Client: Which surface of the target does this minibinder cover? The target is the autoproteolytic subunit of translesion error-prone DNA polymerase V, from Halomonadaceae.

Target: MRLIDQHPMTVDPPRRSIPWAIFHVRAGLAGFPSPAQDYDGGSIDLNEQLIPHPTATFMFTAQGDSMSRADGSGICNGDRLLVDRSLDATHGDIVVAVVDGELVVKELRTKGGRPALHSANTCYAPIPLLDRDVQIWGVVTNVLRTLRR

Starting binder: SKKKFKKLVDKFVEEFLKELNKFLKKNGLPLVSKKELKKEFEELVEKFGLTESDMKELKRMLKQSKKVKGTVIQIIVTEEEELIFAYSVRKKQ

Modelled complex:
Amino acid sequence: MRLIDQHPMTVDPPRRSIPWAIFHVRAGLAGFPSPAQDYDGGSIDLNEQLIPHPTATFMFTAQGDSMSRADGSGICNGDRLLVDRSLDATHGDIVVAVVDGELVVKELRTKGGRPALHSANTCYAPIPLLDRDVQIWGVVTNVLRTLRR
Amino acid sequence: SKKKFKKLVDKFVEEFLKELNKFLKKNGLPLVSKKELKKEFEELVEKFGLTESDMKELKRMLKQSKKVKGTVIQIIVTEEEELIFAYSVRKKQ
């Protein structure tokens, strides 16, 4: 699933579960001791840290810049997003939501007990959840940014 | 300039080392020395031809990754030799 360029961000329909074998996580902690041949535990499975709920996790490609900020925070065009459908969305979460039949990436904010979907780009008005046919589809857990192909 | 680029790399390594060892300590794993991390990261910079612009982007991602406690930015090289940096955005992970 991908997001449309310009505002607001949107997402393609979800692909099937990510074959996590494609993400051969070398110890991206580039300092795991190389001579640790006889460790009796204590290692961390980096794939498990990245995708703790693989059957509920989907990967999308973001298109557009409606969730980008000038300081480089947020979600940029071409970013891949891991989205976990098993999580309950809470204030401050980045979510994939269904708005008017489209999947969009937004920030969930609750003000005075009233939840709404916000863009990082302030040119877009918030979308109230209580008065609309709006559904949270899943919670964004990770941003994957490709620096080299 | 080469001197400016080297300073950006060194600064990233130092900041990343702090976050990495914080994560490793919390999880009961052996810590990493600055020398080891610097060597590994400099090899990655050379292999992928990272630029000053790339290092500035990495600094921004490291800053973003600090917003989610108990996690650390992950550096991923895929089978297709893509270089990917991944960070958590979910609070409470």

Consultant: Mainly the target's C-terminal strand, which pairs with the binder's second strand while helices lie alongside. All structures and binding effects here are computed, not measured. Each variant is compared with the template, the best design so far.

Client: Is the L29K variant a stronger binder?

Consultant: Yes, it is predicted to be stronger and becomes the template. The binder's loop residue Leu29 touches target Gly42, Ser43 and Ile44, whereas lysine finds no steady partner. The pose shifts and other contacts disappear, so the contacts don't explain the gain.

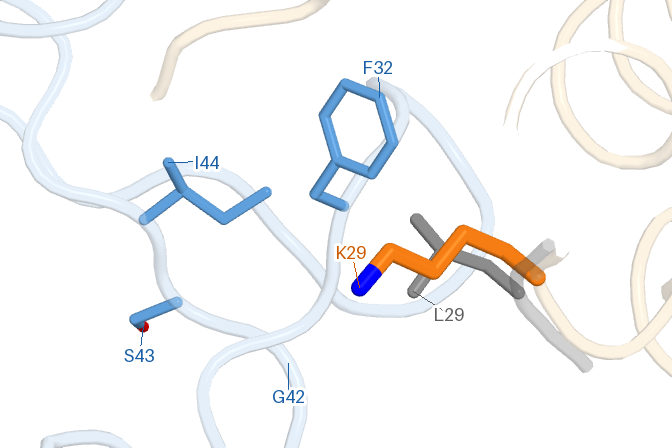
L29K, with the old side chain gray, the new one orange, and target Phe32, Gly42, Ser43 and Ile44 blue. Dashes in these pictures mark polar contacts in a single prediction; only those that persist from model to model count as bonds in the text.

Client: Should Q74F keep, gain or lose binding?

Consultant: It is expected to lose a great deal. In the binder's first strand, Gln74 meets target Gln49 and Leu50. Phenylalanine also reaches target Leu46, but the binder moves, perhaps because the rigid ring fits poorly.

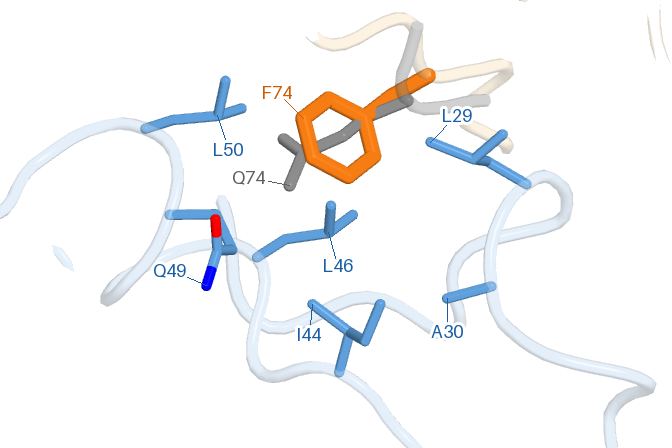
Q74F beside target Leu46, Gln49 and Leu50.

Client: Is binding lost with V89T?

Consultant: No, predicted binding is preserved, though the template keeps valine. Just past the binder's second strand, Val89 rests against target Val140 and Thr141. Threonine, in a shifted pose, retains the backbone pairing and trades that packing for hydrogen bonds, apparently an even exchange.

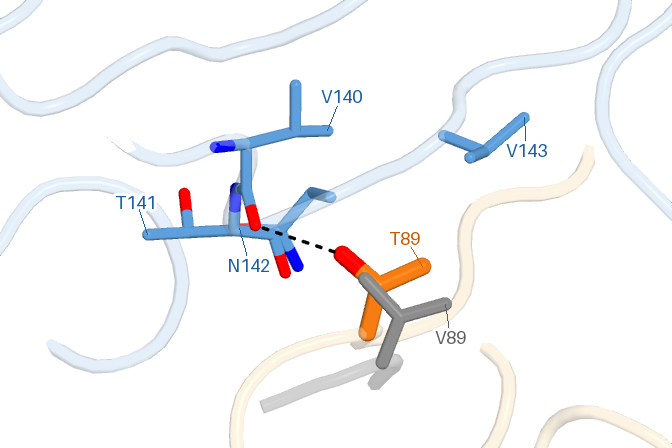
V89T beside target Val140 and Thr141.

Client: Would I regret ordering F85V?

Consultant: Not really; modelled binding is about the same, and the template stays. Both residues, midway along the binder's second strand, pair with the backbone of target Arg145 and touch its Leu147. A smaller hydrophobic side chain seems sufficient.

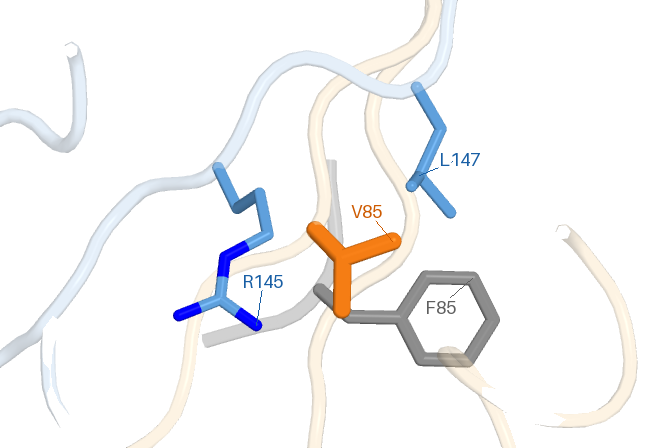
F85V beside target Arg145 and Leu147.

Client: Does I76Y make a stronger binder?

Consultant: No, it is predicted to bind about as well and isn't adopted. The binder's first-strand Ile76 grazes target Phe23 and Leu46. Tyrosine leans on target Leu50 instead, in an altered pose.

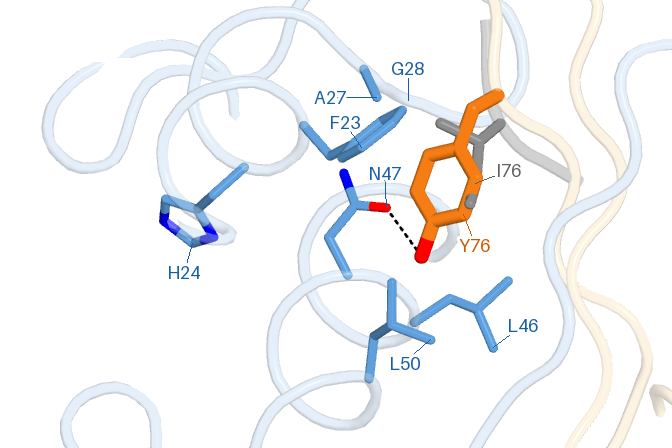
I76Y with target Phe23, Leu46 and Leu50.

Client: Is E57D expected to keep, gain or lose binding?

Consultant: It is expected to keep it, and the template is unchanged. Glu57, in the binder's third helix, forms a salt bridge with target Arg145. The shorter aspartate holds no steady contact and the pose shifts, suggesting that the bridge is dispensable.

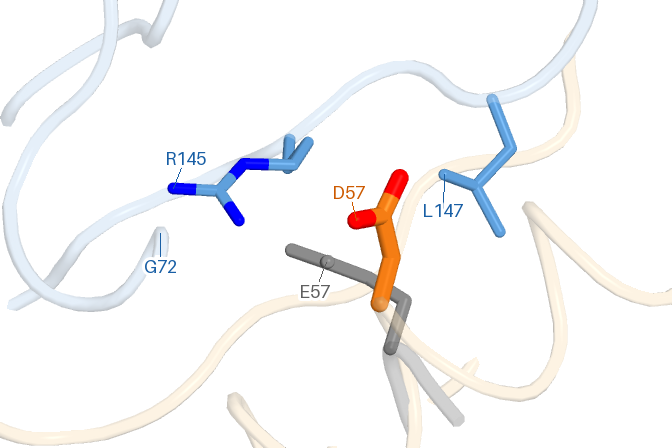
E57D near target Arg145 and Leu147.

Client: Is binding lost with L20H, E57T and E79D together?

Consultant: Yes, predicted binding declines. As the binder repositions, two previously unengaged positions find partners: first-helix His20 meets target Trp20 and Ala21, and loop Asp79 bonds to the backbone of target Val25 and Ala27. Binder Thr57 lacks the salt bridge, but E57D tolerates that loss, so the cause is unclear.

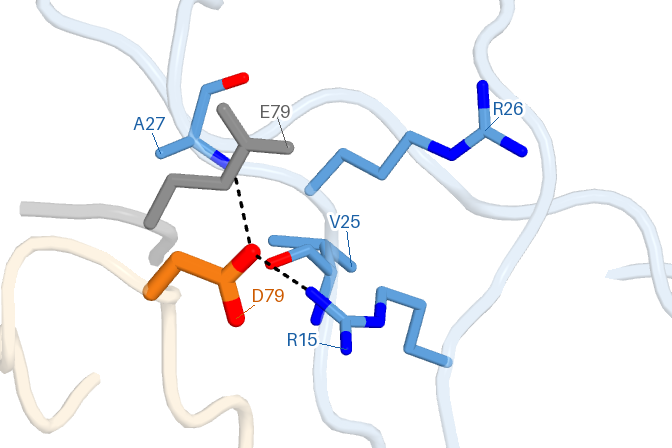
E79D near target Val25, Arg26 and Ala27, with the old binder laid onto the new pose.

Client: Is F85K something I'd regret ordering?

Consultant: Probably; computed binding gets far worse. Binder Phe85 covers target Leu147, and a charge may be costly in that hydrophobic spot. This is an inference, since the variant cannot be placed reliably on the target.

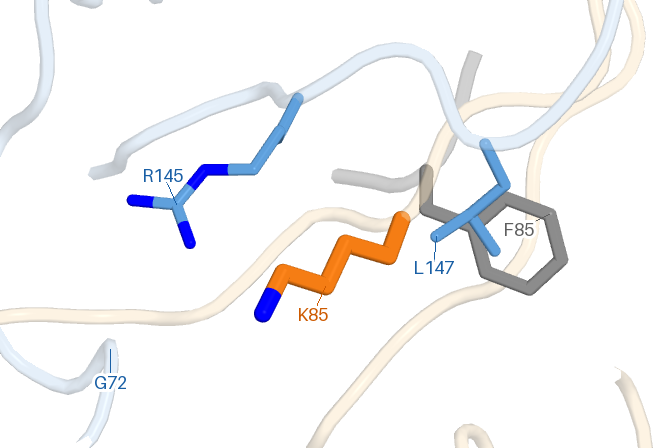
F85K with target Gly72, Arg145 and Leu147.

Client: Is the variant with D54N, E79G and A86E stronger?

Consultant: No, it is predicted to be much weaker. The pose shifts, and the binder's third-helix position 54 swaps a salt bridge with target Arg148 for contact with target Leu147. Binder position 79 stays unengaged. On the pairing strand, binder Ala86 touches target Leu144; glutamate also reaches target Leu50 and hydrogen-bonds to target Asn142. A charge between leucines may be unfavorable, but no edit is isolated.

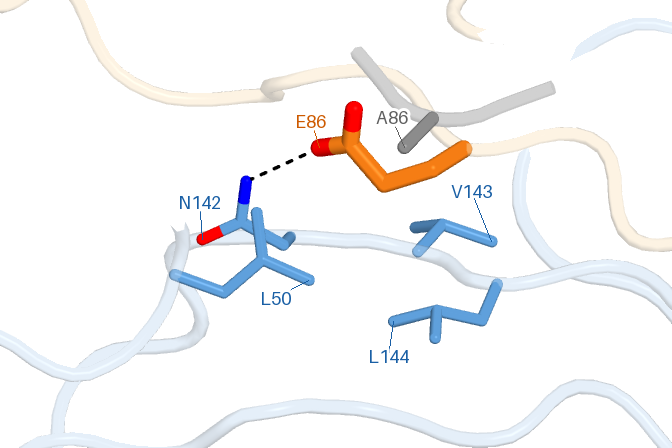
A86E among target Leu50, Asn142 and Leu144.

Client: Would V32H, E57Q and L58M keep, gain or lose binding?

Consultant: They are expected to lose some. In the binder's third helix, Gln57 gives up the salt bridge while Met58, like leucine, touches target Leu147. The binder's loop His32 newly brushes target Arg26. The pose moves and binder Ile84 leaves target Thr146, but that also happens harmlessly with F85V, so no contact clearly explains the decline.

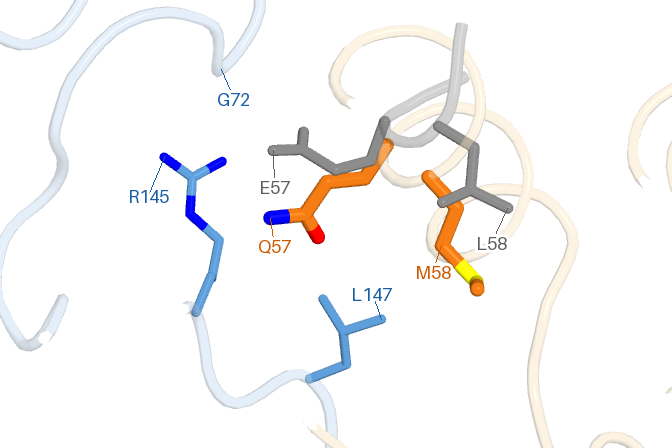
E57Q and L58M beside target Arg145 and Leu147.

Client: Is binding lost with L37V, R60I and K92P?

Consultant: No, a gain is predicted, and all three join the template. The binder's third-helix Arg60 touches target Gly72 and bonds to the backbone of target Asp71; isoleucine, in a shifted pose, lies against target Gly72 and Ser73. Binder position 37, in the second helix, has no steady contact either way, and loop position 92 loses touch with target Pro52. Nonpolar packing may suit the target's loop, but the credit belongs to the group.

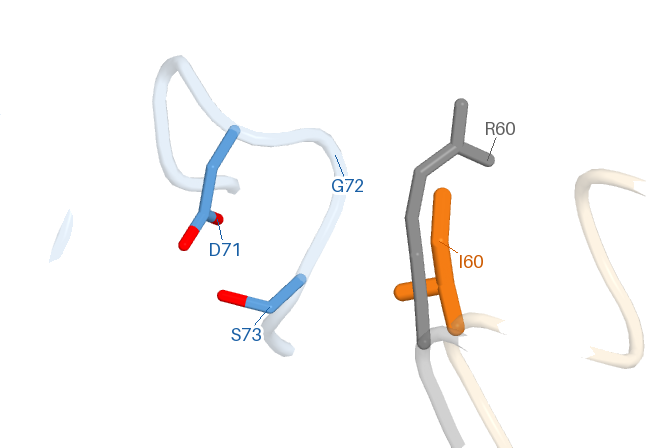
R60I beside target Asp71, Gly72 and Ser73.

Client: Would I regret ordering E36N with G49L and F85Y?

Consultant: Probably; modelled binding falls sharply. Binder position 36, in the second helix, stays off the interface, and loop position 49 keeps its backbone bond to target Arg148. Binder Tyr85 still pairs with the target strand but leaves target Leu147. Its hydroxyl may fit poorly, or the loop may need glycine's flexibility.

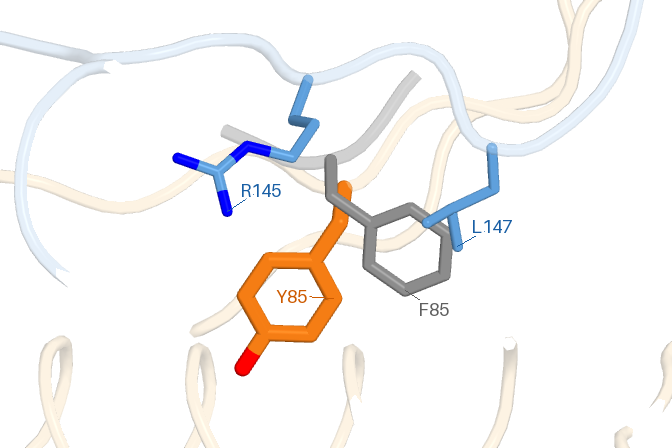
F85Y near target Arg145 and Leu147.

Client: Do F48Q, Q74Y and Y87I give a stronger binder?

Consultant: No, a weaker one is predicted. The binder's second-helix position 48 switches from target Arg148 to Arg149, and binder Gly49, Leu50 and Asp54 also release Arg148 as the pose changes. Binder Tyr74 adds a hydrogen bond to target Gln49, while second-strand Ile87 keeps backbone pairing with target Val143 but loses the side-chain contact. The loosened hold around target Arg148 is one plausible cause.

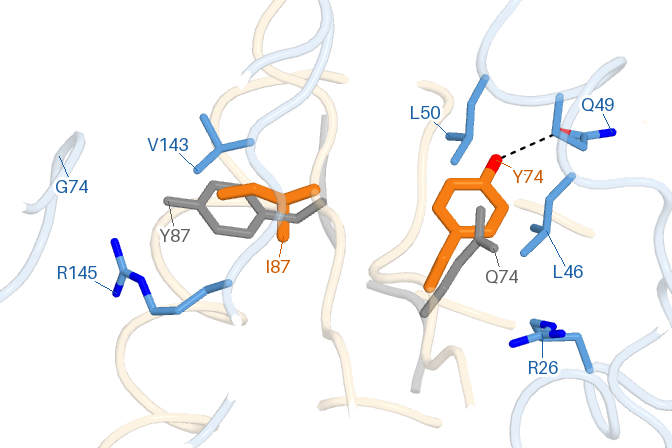
Q74Y and Y87I with target Leu46, Gln49, Leu50 and Val143.

Client: Should E43F, Q64S and L83I keep, gain or lose binding?

Consultant: A large loss is expected. Binder Leu83 pairs with the backbones of target Leu147 and Arg148; isoleucine pairs only with Leu147. The binder's second-helix position 43 loses a glancing contact with target Arg26, and third-helix position 64 moves from target Ser73 to the backbone of Gly74. With the binder displaced, its Gly49 and Leu50 again release target Arg148, which may outweigh new salt bridges to target Asp71.

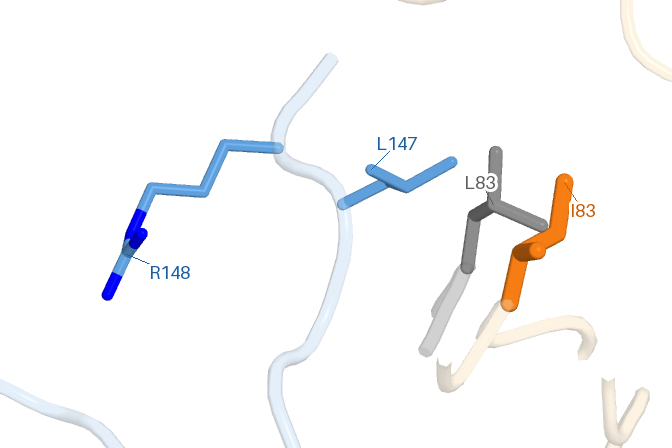
L83I beside target Leu147 and Arg148.

Client: Is binding lost with F41K, Q64L and F85Y?

Consultant: Yes, computed binding declines. The binder's second-helix Lys41 newly skims target Leu29, position 64 trades target Ser73 for Gly72, and Tyr85 this time retains target Leu147. In the new pose, binder Phe23 and Lys29 lose contacts with target Ile44 that the current template has, and binder Phe48 loses its packing against target Arg148. Those losses may matter, but no single edit can be blamed.

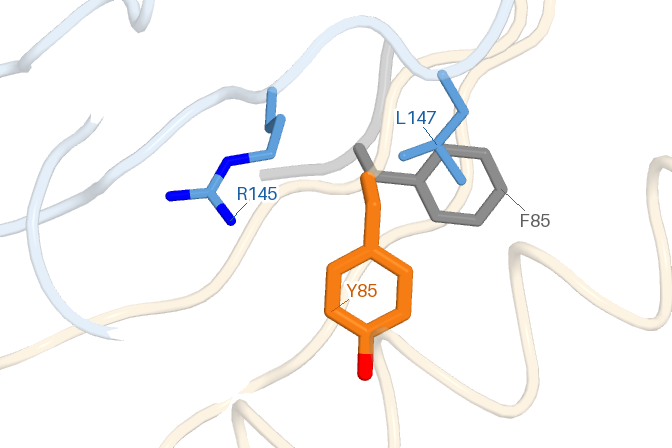
F85Y with target Arg145 and Leu147.

Client: Is Y87K something I'd regret ordering?

Consultant: Probably; predicted binding gets worse. Like binder Tyr87, lysine pairs with and rests against target Val143. However, the pose shifts and its positive charge lies near target Arg145, suggesting repulsion.

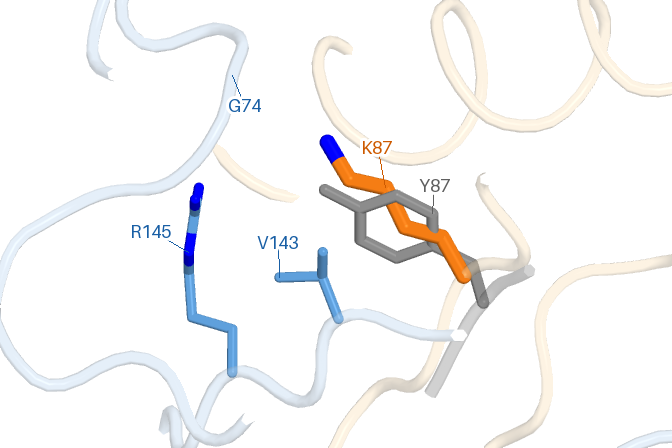
Y87K beside target Val143 and Arg145.

Client: Which design comes out best?

Consultant: The one carrying L29K, L37V, R60I and K92P. It is predicted to bind better than the start, with a confidently modelled interface.

Final binder: SKKKFKKLVDKFVEEFLKELNKFLKKNGKPLVSKKEVKKEFEELVEKFGLTESDMKELKIMLKQSKKVKGTVIQIIVTEEEELIFAYSVRKPQ

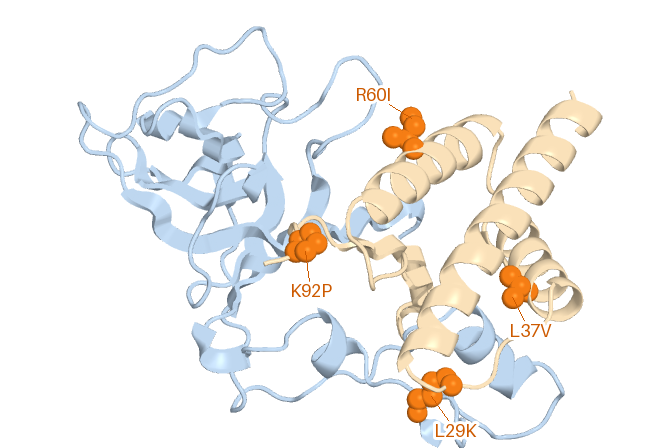
The final complex, with the target pale blue, the binder pale orange, and side chains that differ from the start as orange spheres.

Client: What does this target want from a binder?

Consultant: The predictions favor backbone pairing from binder Leu83 to Val89 along target Thr141 to Arg148. On the binder, they favor hydrophobic phenylalanine or valine at 85, tyrosine over lysine at 87, and valine or threonine at 89. Keeping Leu83 and a small Ala86 looks prudent, as does keeping Phe48, Gly49, Leu50 and Asp54 around target Arg148, though that evidence comes from combined edits.

Elsewhere on the binder, the predictions prefer lysine to leucine at 29, and Val37, Ile60 and Pro92 as a set, while position 57 accepts a shorter acid and 76 accepts tyrosine. They argue against lysine at 85, phenylalanine in place of Gln74, and assuming that extra contacts will improve predicted binding.